# Side-chain replacements in a minibinder against UPF0102 protein DEA97_09160

The starting design was a 63-residue minibinder, modelled with a short strand paired to a strand of UPF0102 protein DEA97_09160 from Bacteroidota, and two helices resting against a target helix.

Target sequence: MMNNIQLGNKGEKEAVDFLIFSGYKIIAKNWKKGKKEIDIIAKKNNTIAFIEVKTRSTDAFMDPAEAVDSKKQRNIIDAAEKYIIEKNLEEDIRFDIITLVKDSNNTRIEHYEDAFRSEPRFNHEY

Starting binder sequence: RRVVSRFSFAQFGALQRIKREVEELGPEVDEDDIAERLRAADFDEEQIGNVLRYVRRAVRARR

The two are predicted to dock like this:
Amino acid sequence: MMNNIQLGNKGEKEAVDFLIFSGYKIIAKNWKKGKKEIDIIAKKNNTIAFIEVKTRSTDAFMDPAEAVDSKKQRNIIDAAEKYIIEKNLEEDIRFDIITLVKDSNNTRIEHYEDAFRSEPRFNHEY
Amino acid sequence: RRVVSRFSFAQFGALQRIKREVEELGPEVDEDDIAERLRAADFDEEQIGNVLRYVRRAVRARR
């Protein structure tokens, strides 16, 4: 029987597999800068997606976009800003949610592209 | 509205089996058989193309 740490790693591995089979290139997994973290960073075409992975059962009735609250969204956005600056990225940016929907030993995958957007914290006023 | 893409239980199960086969067989995998199995699992041709590109890369990366 797998321990809880191995079960957590399996869920992110499944999301990585889904992305690869969907034509993405995986750039980073579990990227961290201080307290900021991003589950998966992946690229397809000229777009880099910052991806949050969530697990739920089939019995849950929740909009996956609502499963990542405003505080979590801000944390992901802040982490992505640090990544963008560190890597000097010029690609288009997207924030996604992947939901692993579990039923016994079976998994289905839901991918919500552009699940939330960065909002400007400061506009340049002239 | 947000764009949603998904793999059903059957679709993801089929992909995990193909991944295992690629790991076990390497260059001996049969791409036409894989494509037929993906069509039977209700994947479209774009999705099948993505999987076959993965298969070719995985085979090429082995020594």

Binder S5 and F7 formed backbone hydrogen bonds with target H111 and I109. In the binder's first helix, F9 lay against target D103, N106, T107 and R108, while F12 bridged the target's helix and strand. Binder Q16 and K19 engaged target D17, and N50, V51 and Y54 of the third helix covered target I20 through G23. Below, residues belong to the binder unless assigned to the target.

All structures and outcomes were computed, with each verdict resting on a predicted interface rather than an assay.

1. Our model estimated that F9Q greatly diminished binding. Glutamine still touched target N106 and R108 but lost target D103 and T107, suggesting that a flexible amide could not cover this patch as the broad ring had. The starting design remained the incumbent.

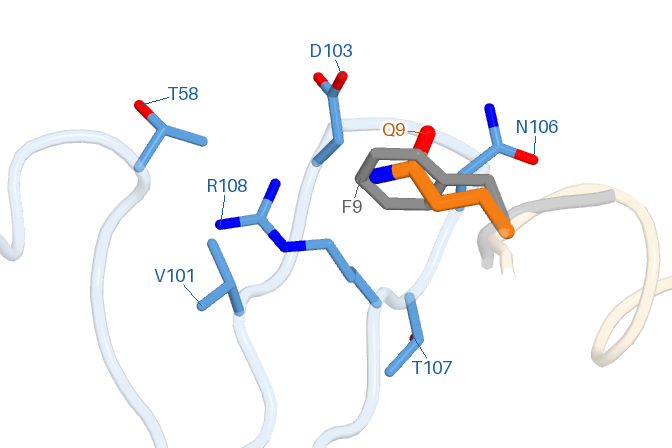
F9Q beside target D103, N106, T107 and R108, with the old side chain gray, the new one orange and target residues blue. Dashes in these pictures mark polar contacts in a single prediction; the discussion ignores those that don't recur across predictions.

2. With V3H, predicted binding persisted essentially unchanged. Histidine kept this loop position's packing and backbone hydrogen bond with target E113, a bond that needs no particular side chain. The replacement was not retained.

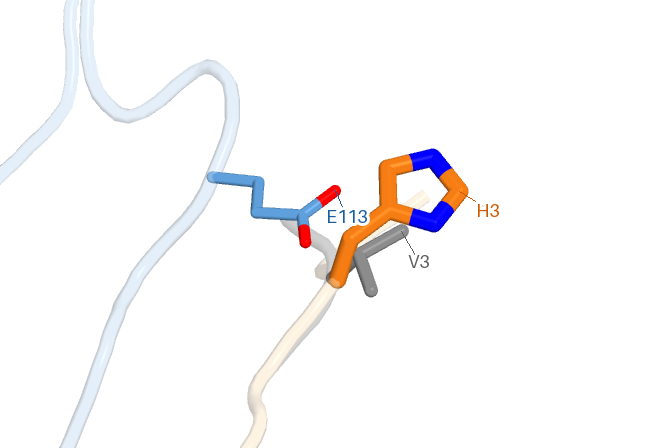
V3H beside target E113.

3. The model suggested that L15I with Q16T left affinity far lower than before. L15 had rested on target F21 and Q16 had hydrogen-bonded to target D17, but the variant could not be placed reliably. Two adjacent beta-branched residues may have strained the first helix, although neither was tested alone.

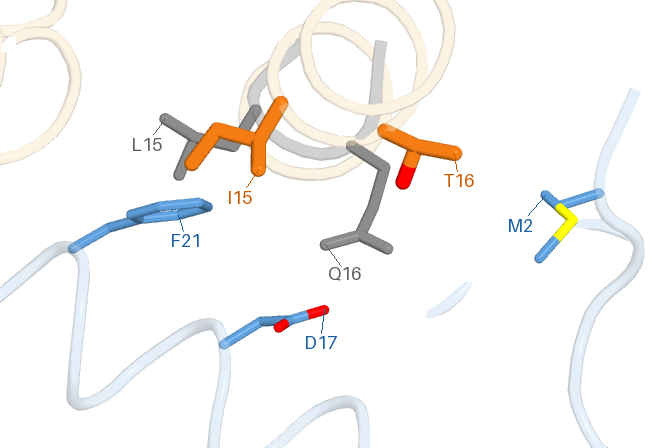
L15I and Q16T near target D17 and F21.

4. When the binder carried R2P, V3P and R6S, its expected affinity held steady. P2 gave up target D114 and A115. P3, lacking an amide hydrogen, lost the backbone bond to target E113 and lay against target E110 and Y112, while S6 still touched target E110. A new backbone bond from V4 to target H111 may have offset the losses. The incumbent was kept.

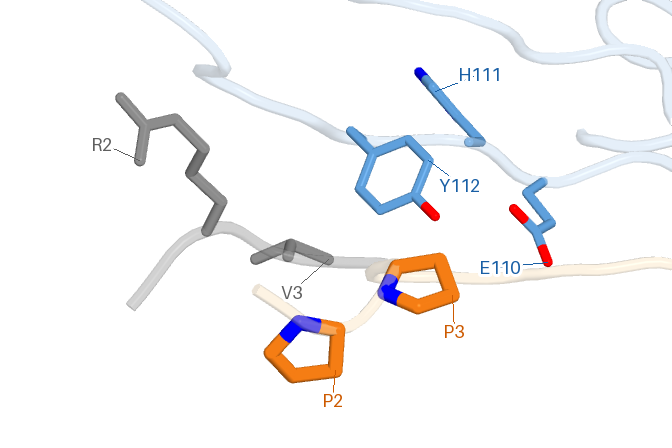
R2P and V3P near target E110, H111 and Y112, with the old binder overlaid on the new pose.

5. The F9L variant received a strongly detrimental computed verdict. No dependable binding arrangement emerged, so its contacts could not be compared. Together with F9Q, this suggested that position 9 needed the size or flatness of the ring, and that hydrophobicity alone was insufficient.

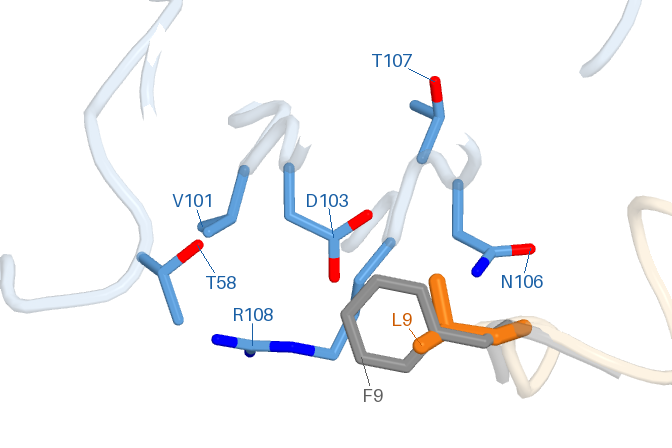
F9L near target D103, N106, T107 and R108.

6. By the model's estimate, V4T with L15A boosted binding. On the strand, T4 exchanged packing against target Y112 for contact with target E113 and a backbone bond to target H111. The smaller A15 still touched target F21, which F12 now reached too. Better strand pairing or a closer helix fit could have been responsible. This variant became the incumbent.

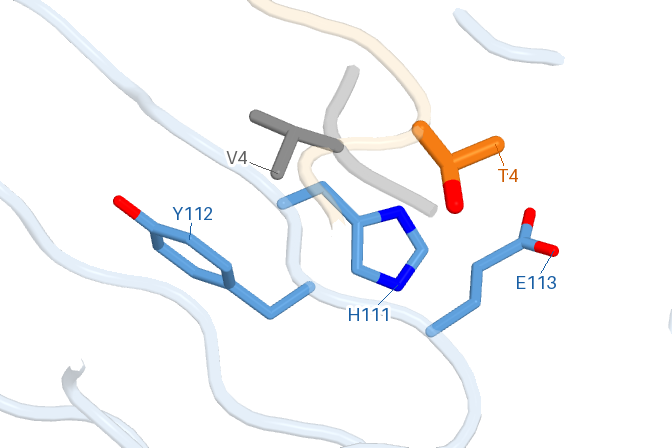
V4T beside target H111, Y112 and E113.

7. For F7V, F9N and Y54I together, predicted binding deteriorated relative to the incumbent. V7 lost the backbone pairing with target I109, and N9 hydrogen-bonded to that residue's backbone in place of the ring's packing. I54 added target D17 and F21, but F12 lost target E14 and T107. The gains apparently did not repay the disruption along the target strand.

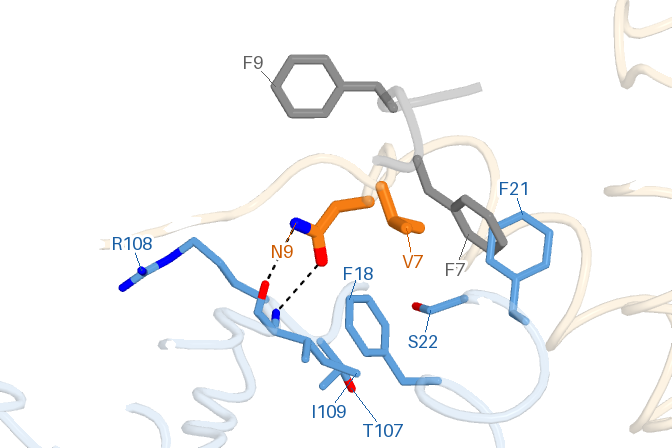
F7V and F9N near target F18, F21 and I109, with the old binder overlaid on the new pose.

8. Modelling suggested that T4N, S8D and F12Y left affinity much lower. N4 lost the backbone bond to target H111, while loop residue D8 remained peripheral. Y12 gained a hydrogen bond to target D17 but left target F18 and T107, and F9 lost much of its packing. The added hydroxyl may have displaced the helix, though its effect was not isolated.

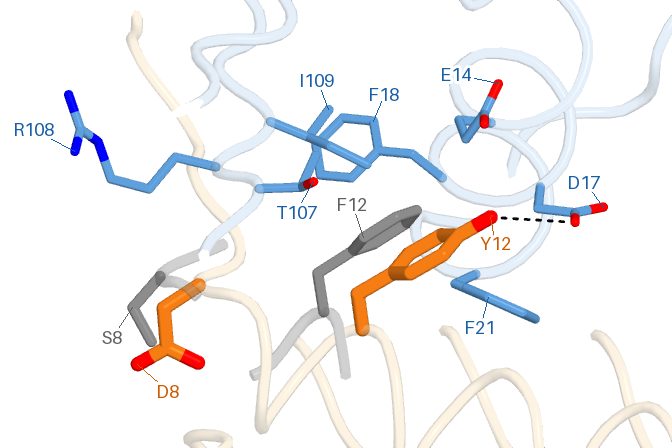
F12Y and S8D near target D17, F18, T107 and R108.

9. With R1M and F7Y in the binder, affinity was expected to fall. M1 traded a backbone hydrogen bond to target D63 for packing that included target P64, I97 and Y112. Y7 kept the original ring's contacts and added packing against target I109. These contacts did not readily explain the decline.

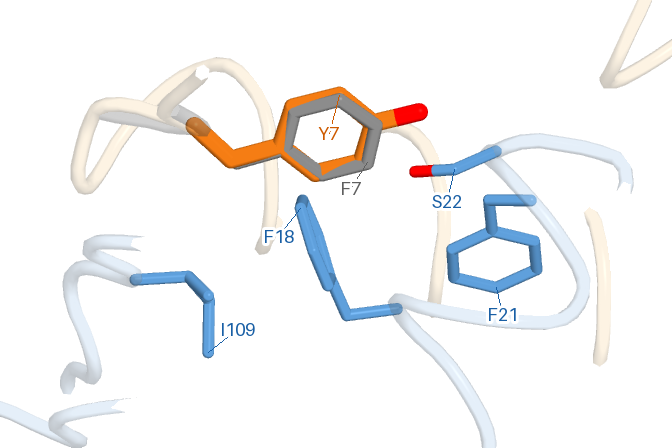
F7Y beside target F18, F21 and I109.

10. The variant combining S5A, Q16R and K19D was computed to be strongly detrimental. A5 touched target F18 but lost the backbone bond to target H111. R16 formed a salt bridge with target D17, whereas D19 replaced the existing bridge with a like charge. Repulsion and weaker strand pairing were both plausible causes.

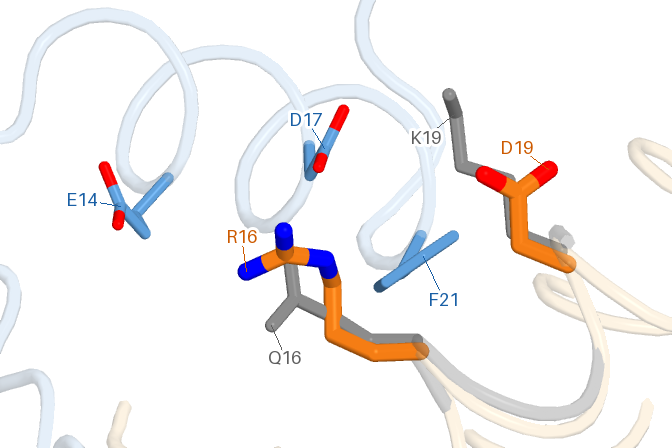
Q16R and K19D near target E14, D17 and F21.

11. Our model estimated that V3P strengthened binding. Proline kept the contact with target Y112 and added target E110, while R1 gained a hydrogen bond to the backbone of target E113. K19 also came near the like-charged target K13. Proline may have stiffened the loop at little cost, since position 3 had already lost its backbone bond in variant 6. V3P was carried forward.

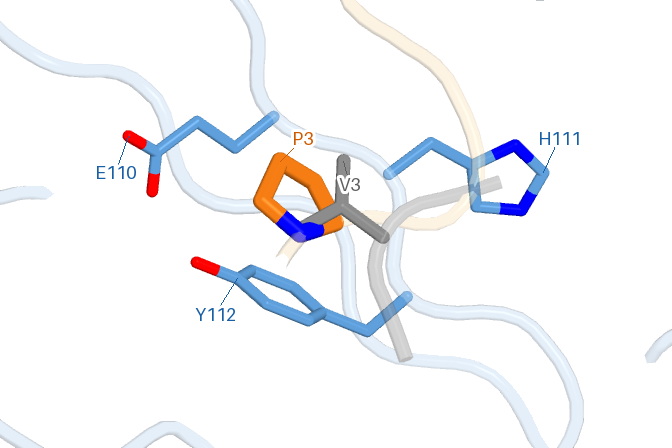
V3P beside target E110, H111 and Y112.

12. For S5N, predicted binding stayed level with the incumbent. Asparagine preserved the backbone bond to target H111 and added contact with target F18, to no evident benefit. The incumbent kept S5.

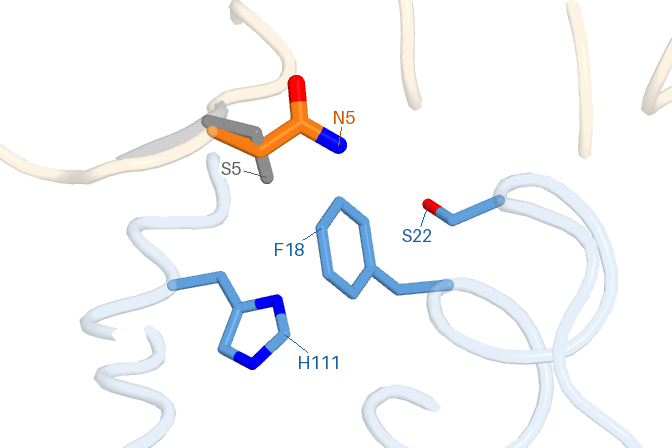
S5N near target F18, S22 and H111.

13. The model suggested that Y54V left affinity lower than before. Both side chains rested on target I20, so the contacts offered no explanation. Valine's poor helix propensity may have unsettled the third helix.

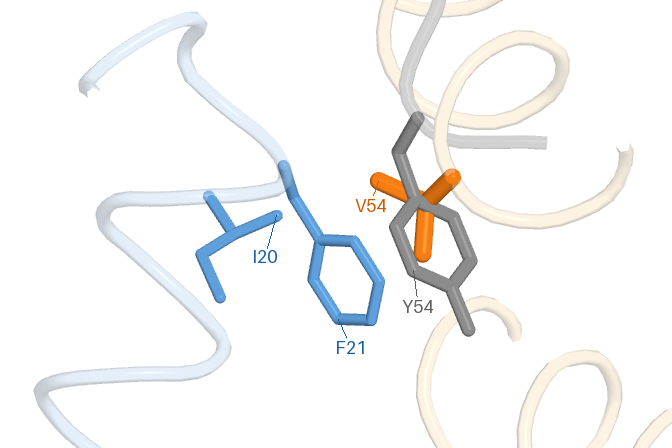
Y54V near target I20 and F21.

14. When the binder carried R1P, its predicted affinity held steady. The terminal residue left target Y112 and E113 for target D63 and P64, apparently an even exchange. The incumbent was unchanged.

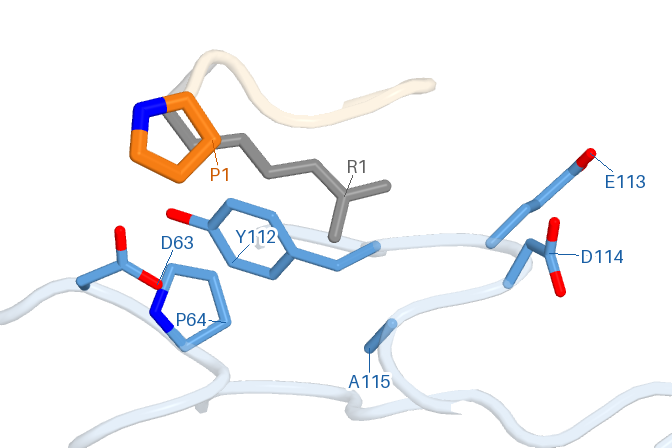
R1P near target D63, P64, Y112 and E113.

15. The variant with S5N, R6S and N50T received a beneficial computed verdict. N5 kept the backbone bond to target H111, and S6, like R6, only grazed the target. T50 still touched target S22 but lost the hydrogen bond to it and the contact with target G23. The contacts did not account for the gain. Since S5N alone had been neutral, the benefit probably involved at least one other replacement. All three entered the incumbent.

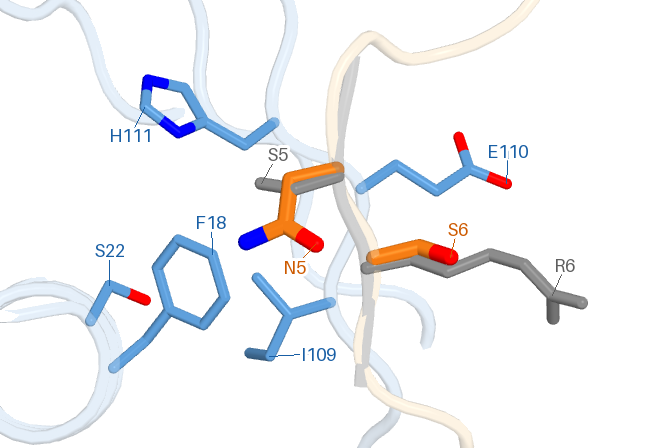
S5N and R6S near target I109, E110 and H111.

16. By the model's estimate, R1E, N5Y and F7V together sharply diminished binding. The binder could not be positioned with confidence. The replaced residues had hydrogen-bonded to target E113, H111 and I109, respectively, and F7 had also covered target F18 and F21. Disrupted strand pairing was plausible, but no single replacement could be blamed.

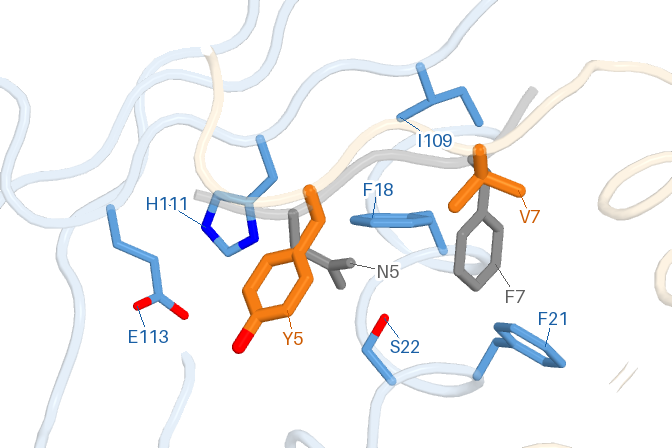
N5Y and F7V near target F18, F21, I109 and H111.

17. With F12N, predicted binding deteriorated. Phenylalanine had spanned target E14, D17, F18, F21, T107 and I109. Asparagine hydrogen-bonded to target E14 and the backbone of target T107 but packed only against target I109. The polar bonds apparently did not make up for the lost nonpolar coverage.

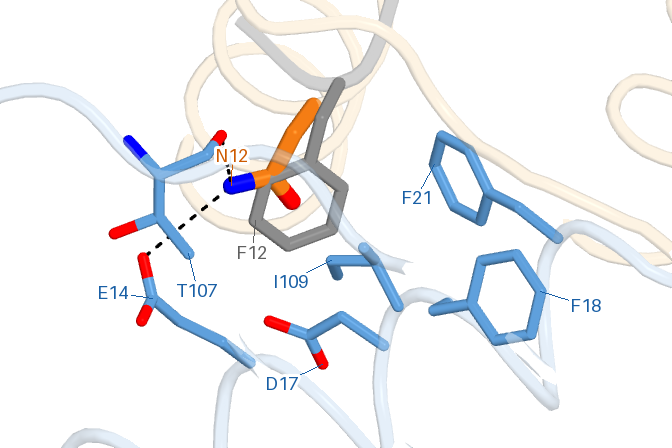
F12N among target E14, F18, F21, T107 and I109.

18. Modelling suggested that A15M with T50M left affinity lower. Both methionines touched target F21, while F7 and F12 lost contact with it. Despite new contacts elsewhere, the longer side chains may have crowded the aromatic rings away. Neither was retained.

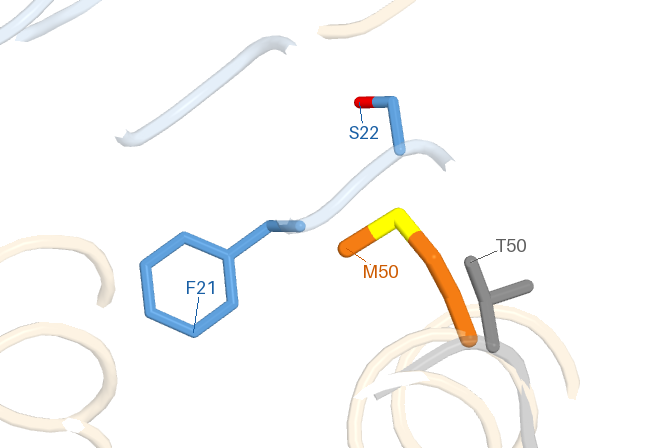
T50M near target F21 and S22, with the old binder overlaid on the new pose.

The best design overall was variant 15, which carried V3P, V4T, S5N, R6S, L15A and N50T. Its interface was modelled with confidence, and it was predicted to bind far better than the starting design.

Final binder sequence: RRPTNSFSFAQFGAAQRIKREVEELGPEVDEDDIAERLRAADFDEEQIGTVLRYVRRAVRARR

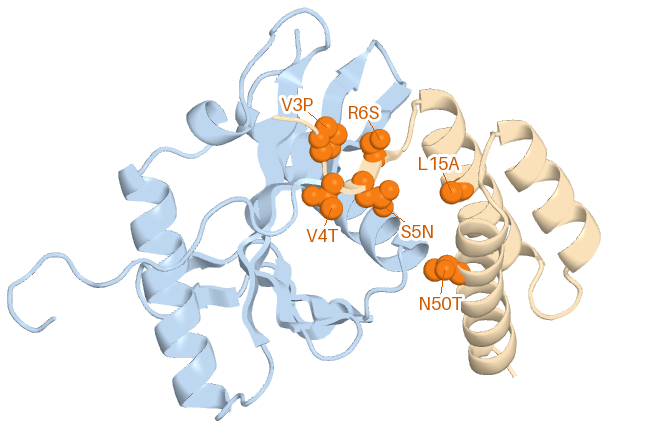
The final complex, with the target pale blue, the binder pale orange and side chains that differ from the start as orange spheres.

The predictions favored an interface built on three phenylalanines: F7 against target F18, F21 and I109, F9 against target D103 and N106 through R108, and F12 between the target's helix and strand. Every variant that replaced one fared worse, even with tyrosine, although only positions 9 and 12 were tested alone.

Around this core, they favored backbone pairing of T4 and N5 with target H111 and of F7 with target I109, preceded by a rigid proline at position 3. Compact side chains at positions 6, 15 and 50 accompanied gains, but only in combinations. The best design also kept a hydrogen-bonding Q16 and a positive K19 beside target D17, and tyrosine, preferred over valine, at position 54 against target I20. The changes to avoid were smaller or more polar replacements for the core rings and, more tentatively, negative charge near target D17, beta-branching at positions 15 and 16, and added bulk around target F21.